The target is a LytTR family transcriptional regulator DNA-binding domain-containing protein from Bacillota, possibly a single domain of it.

Target sequence: MVSFPFVGGERSLDPESIIYVQTEGHRNVFFVIEGQEEMQFRIYQRLDEIERVLLPYGFIRCHRSCLVNMRYVTEVSNYLMTISTGEVFTIPRSRYQMVKKLFREYTK

Starting nanobody, numbered sequentially along the chain: QVQLVESGGGLVQAGGSLRLSCAASGFTSPIDVMAWYRQAPGKEREWVAAIIVSVNSKKYADSVKGRFTISRDNAKNTVYLQMNSLKPEDTAVYYCYVLSSGQYWGQGTQVTVSA

Here is the predicted structure of the unmutated complex.
Amino acid sequence: MVSFPFVGGERSLDPESIIYVQTEGHRNVFFVIEGQEEMQFRIYQRLDEIERVLLPYGFIRCHRSCLVNMRYVTEVSNYLMTISTGEVFTIPRSRYQMVKKLFREYTK
Amino acid sequence: QVQLVESGGGLVQAGGSLRLSCAASGFTSPIDVMAWYRQAPGKEREWVAAIIVSVNSKKYADSVKGRFTISRDNAKNTVYLQMNSLKPEDTAVYYCYVLSSGQYWGQGTQVTVSA
Repeated sequence: MVSFPFVGGERSLDPESIIYVQTEGHRNVFFVIEGQEEMQFRIYQRLDEIERVLLPYGFIRCHRSCLVNMRYVTEVSNYLMTISTGEVFTIPRSRYQMVKKLFREYTK
Repeated sequence: QVQLVESGGGLVQAGGSLRLSCAASGFTSPIDVMAWYRQAPGKEREWVAAIIVSVNSKKYADSVKGRFTISRDNAKNTVYLQMNSLKPEDTAVYYCYVLSSGQYWGQGTQVTVSA
């Protein structure tokens, strides 16, 4: 369980339930499966701080605006990251080799 | 031993239909996502459709929306892909995918759509 100070109040989440976190304007949005619902939780906390909390649970910063749970990642190729729920994320050239390496190590 | 067994592939004329099945067995952990991928010769593997099991949420690639329907039988851990209005560009090996304790892939079933 991990806790975050979401808009509307602090909440604990199972890290496996968090699919990805994406910047939206001045806030970050958690895309989560909780119970029997797909949920979005919004937070003002910086993505760097969120990353530090989630990194031990197999999350990867594929983009300056996006943190993805590698549990859901099925492919990293052609500067794209594809997840099993269908979302596709662009990986900047400067991060691509590192992201490929981290994903390969995760799937070992 | 975990197994994913696809069936239902074959040769069909454009405009036709096929129904793919994937029987999942041997899982001791909950299944979180069931999905279909496809790979045409010389191309990257492509995500086609998925069910998020706990919420029964169904998602589709834009190229198949309105033509393909994913479904599952909760009691049997079986996922289906109903493919209607098939096009030659749908020709590929279709792979079943399951997310549970890890990621699991089937052996694939060939779908060939002739003009």

All structures and changes in binding described here are computational predictions rather than measurements.

The first design makes the substitution Ser100Asn in CDR3, where the serine's backbone hydrogen bonds to target Arg71. It is expected to be a weaker binder than the starting nanobody, which remains the reference. Asn100 keeps the same backbone bond, so the contacts do not explain the decline.

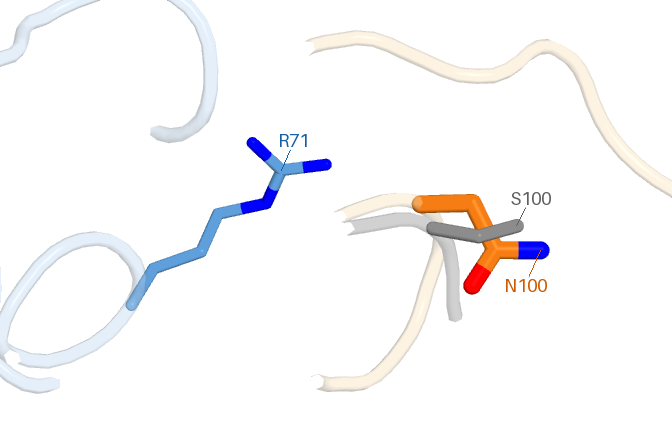
Ser100Asn beside target Arg71, with the old side chain in gray, the new one in orange and the target in blue. Here and below, any dashes link polar atoms that lie close in one sampled model; only those that persist from model to model count as bonds in the text.

Ala35Ser alters a CDR1 residue that only grazes target Ser84. The result is expected to be a much weaker binder, although Ser35 gains a hydrogen bond to the backbone of Ser84. The bond may not repay the cost of removing water from a hydroxyl in a sheltered position.

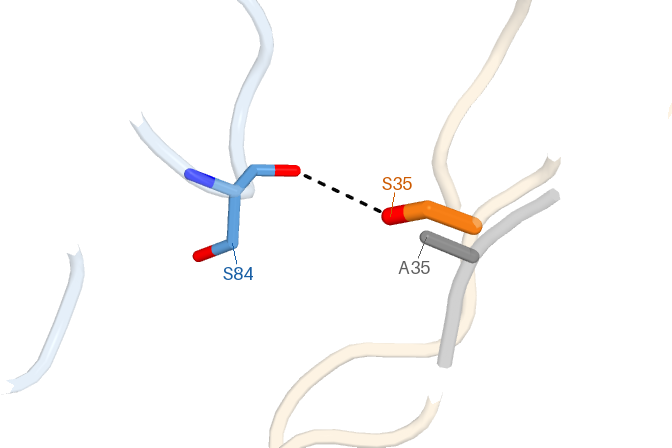
Ala35Ser beside target Ser84.

In CDR2, Ile52Leu replaces a side chain lying against target Ile33, Glu38 and Thr85. This design is expected to be a stronger binder and becomes the reference. Leu52 touches the same residues, while the nanobody's Trp47 gains packing against target Ser84. Moving the side-chain branch away from the backbone probably lets the surfaces fit more closely.

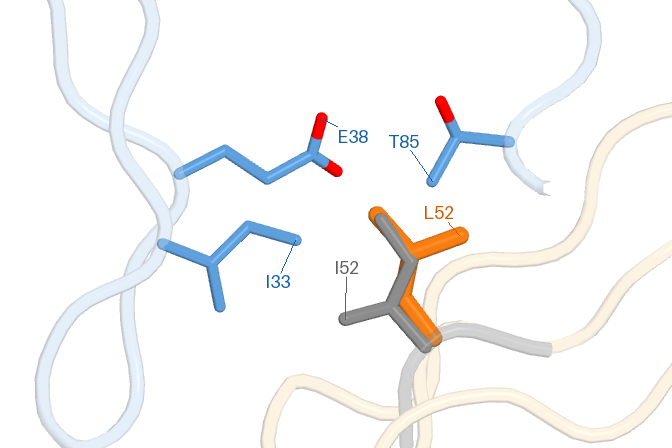
Ile52Leu with target Ile33, Glu38 and Thr85.

The next design combines Asp32Ser in CDR1 with Ser54Glu in CDR2. Asp32 forms a salt bridge with target Arg71, and Ser54 brushes target Ile33, Gly35 and Gln36. A much weaker binder is expected. Ser32 offers Arg71 only a hydrogen bond, and Glu54 makes slight contact with Gly35 and Gln36. Losing the charge pair and bringing an acid near the target's Glu37 and Glu38 could both be costly, but their effects cannot be separated.

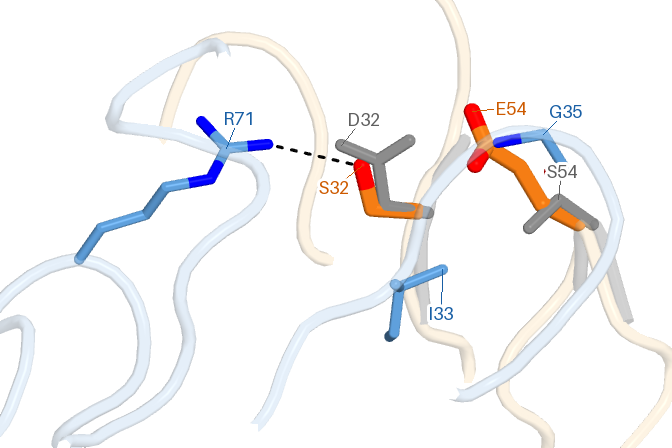
Asp32Ser and Ser54Glu with target Ile33, Gly35 and Arg71.

Tyr97Asn removes a CDR3 ring that rests on target Thr74 and Ser84. The design is expected to be a comparable binder, and the reference is unchanged. Asn97 hardly reaches Thr74, but the nanobody's Gln103 now packs against Thr74 and hydrogen bonds to Ser84. This may offset the missing ring and the other losses: the hydrogen bonds from Gln103 to target Val73 and from nanobody Glu44 to target Asn78, and the packing of Trp47 against Ser84.

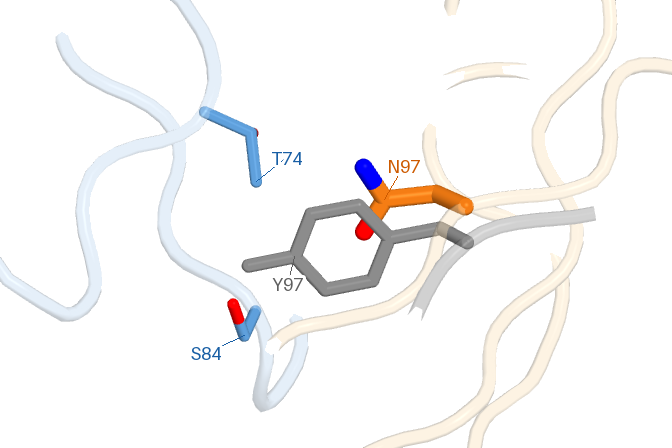
Tyr97Asn with target Thr74 and Ser84.

Asp32Leu changes only the CDR1 partner of target Arg71 in their salt bridge. It is expected to be a much weaker binder, and the complex can no longer be modelled reliably. Leucine is similar in size to aspartate but cannot pair with arginine, which suggests that the charge here helps anchor the nanobody.

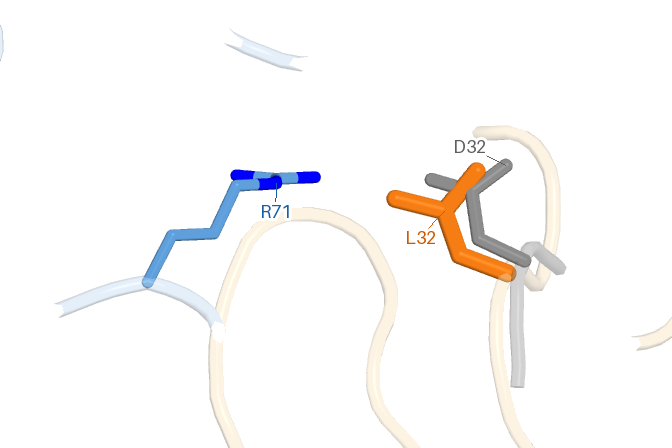
Asp32Leu beside target Arg71.

Ser57Lys replaces a CDR2 serine that hydrogen bonds to target Glu38. The expectation is a binder of about the same strength, so the reference stays. Lys57 lies along Glu38 and forms a salt bridge with it, but the nanobody's Lys59 gives up its own bridge to Glu38 and bonds to the backbone of target Thr85. One lysine appears simply to displace the other.

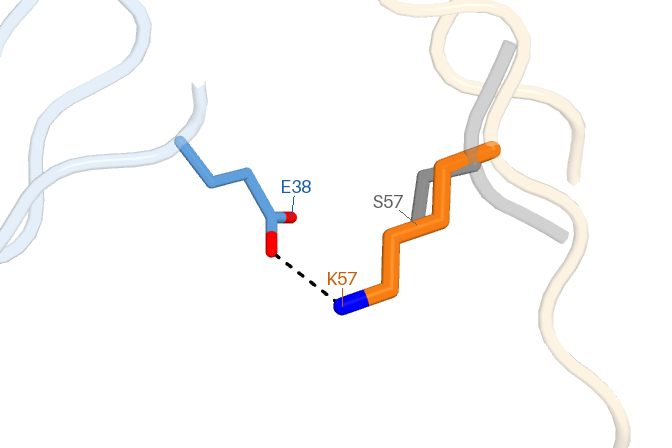
Ser57Lys beside target Glu38.

Val55Ile adds a carbon to a CDR2 side chain that sits against target Gln36 and Glu37. This design is expected to be a much weaker binder. Ile55 extends its contact to Glu38, and the hydrogen bond from nanobody Ser57 to Glu38 disappears. The extra bulk may crowd the glutamate away from a polar partner.

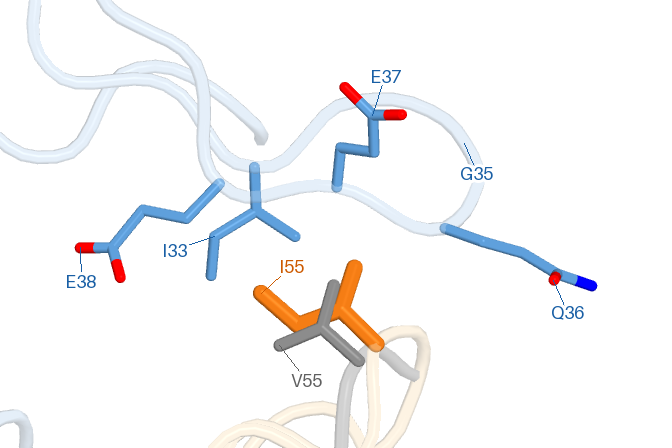
Val55Ile with target Gln36, Glu37 and Glu38.

Ser57Glu puts an acid in place of the nanobody hydroxyl that bonds to target Glu38. Here the model expects a much weaker binder and finds no dependable arrangement of the two proteins. Repulsion between the glutamates is the likely cause, since this position accepts both neutral serine and positive lysine.

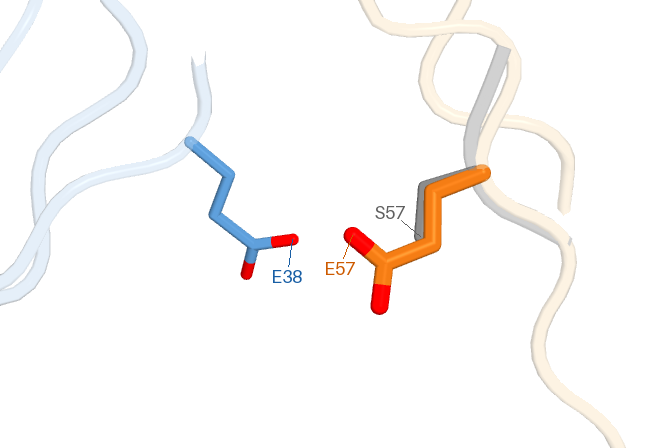
Ser57Glu beside target Glu38.

In CDR1, Val33Ile enlarges a residue in contact with target Ser84. The design is expected to be a stronger binder and is carried forward as the reference. The nanobody's Ile33 keeps that contact and also reaches Tyr72 on a target helix. The added hydrophobic packing apparently outweighs the loss of a hydrogen bond between nanobody Glu44 and target Asn78.

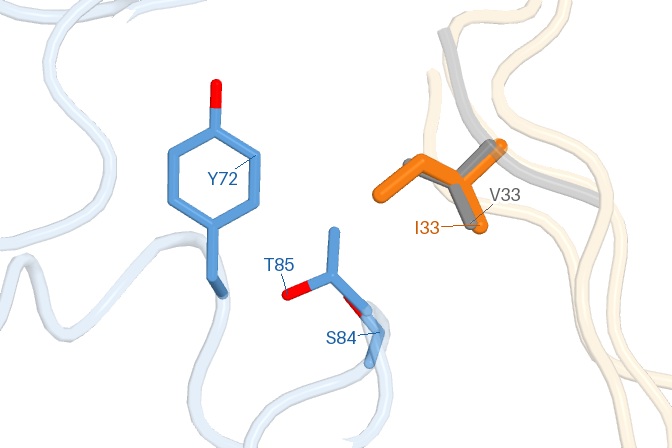
Val33Ile with target Tyr72, Ser84 and Thr85.

Val55Glu introduces a charge where the CDR2 valine meets target Gln36 and Glu37. It is expected to be a much weaker binder, with no trustworthy model of the complex. The acid would lie close to target Glu37 and Glu38, so it probably exchanges a compact nonpolar contact for repulsion.

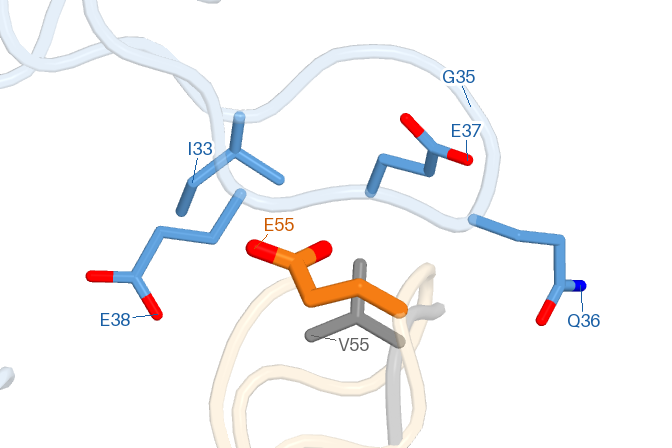
Val55Glu with target Gln36, Glu37 and Glu38.

Gln103Lys changes a CDR3 residue that hydrogen bonds to the backbone of target Arg71 and Val73. A weaker binder is expected from this substitution. Lys103 bonds to the backbone of Met70 and Val73 and lies against Arg71. A positive charge may be less welcome than a neutral amide beside the arginine and at the end of this short helix.

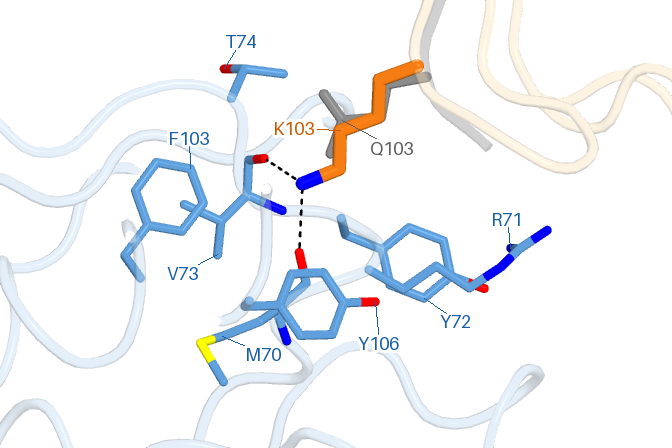
Gln103Lys with target Met70, Arg71, Tyr72 and Val73.

Leu52Trp places a large ring system where the CDR2 leucine fits against target Ile33, Glu38 and Thr85. The design is expected to be a much weaker binder, and its placement on the target becomes uncertain. A space that accommodates isoleucine and leucine is probably too small for tryptophan.

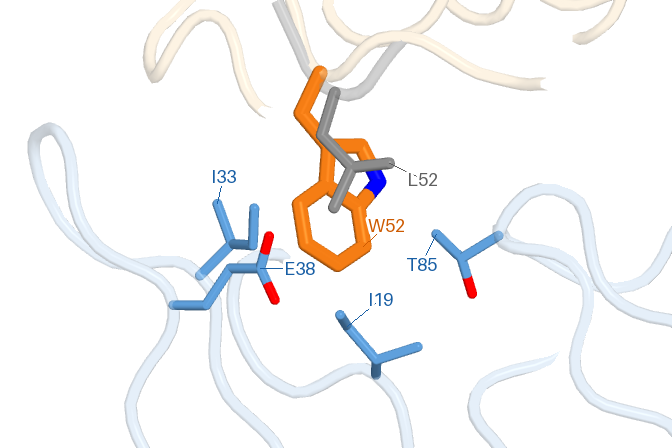
Leu52Trp with target Ile33, Glu38 and Thr85.

Ser54Lys and Lys59Arg are made together in CDR2. In the current reference, Ser54 hydrogen bonds to the backbone of target Gly35, and Lys59 forms a salt bridge with target Glu38. The pair is expected to give a stronger binder, and both substitutions enter the reference. Lys54 only skims Gly35 and Gln36. Arg59 bridges both Glu38 and Glu87, rests on target Thr85 and bonds to its backbone, while nanobody Tyr97 gains a hydrogen bond to target Ser84. Arginine's broad charged group suits these partners, but Lys54 also adds positive charge near an acidic surface, so neither can be credited alone.

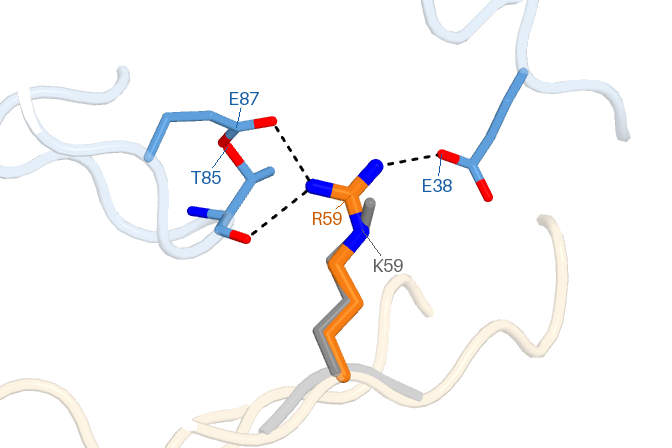
Lys59Arg with target Glu38, Thr85 and Glu87.

Another design pairs Val55Ile with Gln103Lys. The nanobody's Val55 now touches target Gln36, Glu37 and Glu38, and its Gln103 bonds to the backbone of target Arg71 and Val73. The combination is expected to be a weaker binder and is not kept. Ile55 additionally reaches target Ile33, and Lys103 again lies against Arg71 while bonding to the backbone of Met70 and Val73. The hydrogen bonds from nanobody Ser57 to Glu38 and from Tyr97 to target Ser84 are lost. Each substitution was unfavorable alone, so both may contribute.

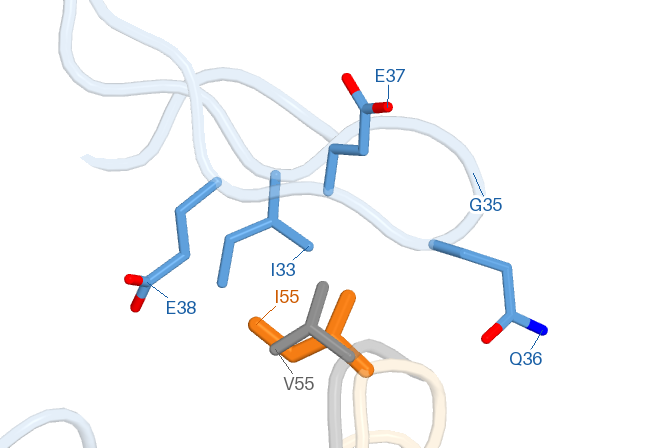
Val55Ile with target Ile33, Gln36, Glu37 and Glu38.

Ile33Phe puts an aromatic ring at the CDR1 position that contacts target Tyr72 and Ser84. This is expected to be a much weaker binder, for which no reliable complex emerges. The site seems to have room for the step from valine to isoleucine, but not for a rigid ring.

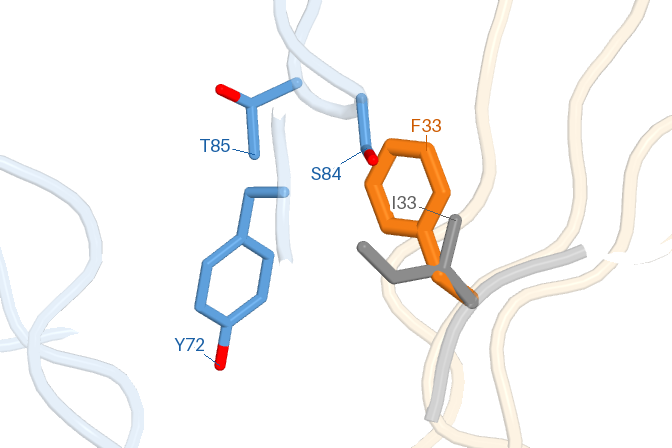
Ile33Phe with target Tyr72, Ser84 and Thr85.

The best design overall carries Val33Ile, Ile52Leu, Ser54Lys and Lys59Arg. It is expected to be a much stronger binder than the starting nanobody, and its interface is modelled with confidence.

Final sequence: QVQLVESGGGLVQAGGSLRLSCAASGFTSPIDIMAWYRQAPGKEREWVAAILVKVNSKRYADSVKGRFTISRDNAKNTVYLQMNSLKPEDTAVYYCYVLSSGQYWGQGTQVTVSA

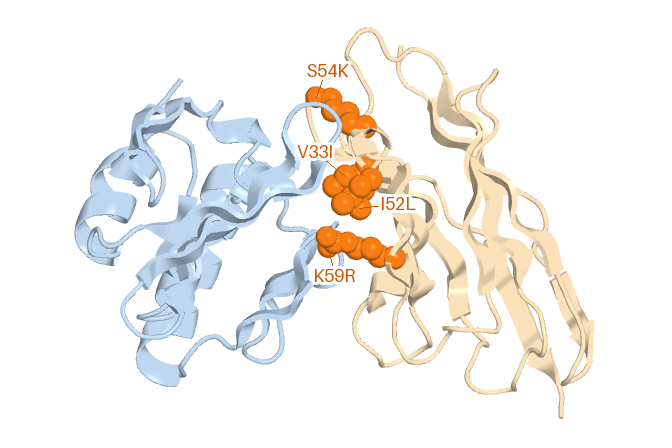
The final complex, with the target in pale blue, the nanobody in pale orange and the side chains that differ from the start as orange spheres.

The predictions favor a binder that matches the target's charges. Target Arg71 calls for an acid at nanobody position 32, with Ser100 and neutral Gln103 preferred nearby in CDR3. The strands carrying target Glu37, Glu38 and Glu87 suit a neutral or basic CDR2. Serine or lysine serves at position 57, and Arg59 is favored together with Lys54, whereas acids at 55 or 57 are best avoided.

The nonpolar contacts favor closely fitted aliphatic side chains on the nanobody: isoleucine at 33 against target Tyr72 and Ser84, leucine at 52 against target Ile33 and Thr85, valine at 55 and alanine at 35. Aromatic rings at 33 or 52, extra bulk at 55 and a hydroxyl at 35 are all disfavored, while the ring at 97 appears replaceable. Nanobody Tyr37, Arg45 and Trp105 meet target Thr74, Trp47 covers the target from Ser84 to Gly86, and Leu99 rests on target Arg71 and Tyr72. These nanobody residues are part of the predicted interface from the start, but their alternatives are untested.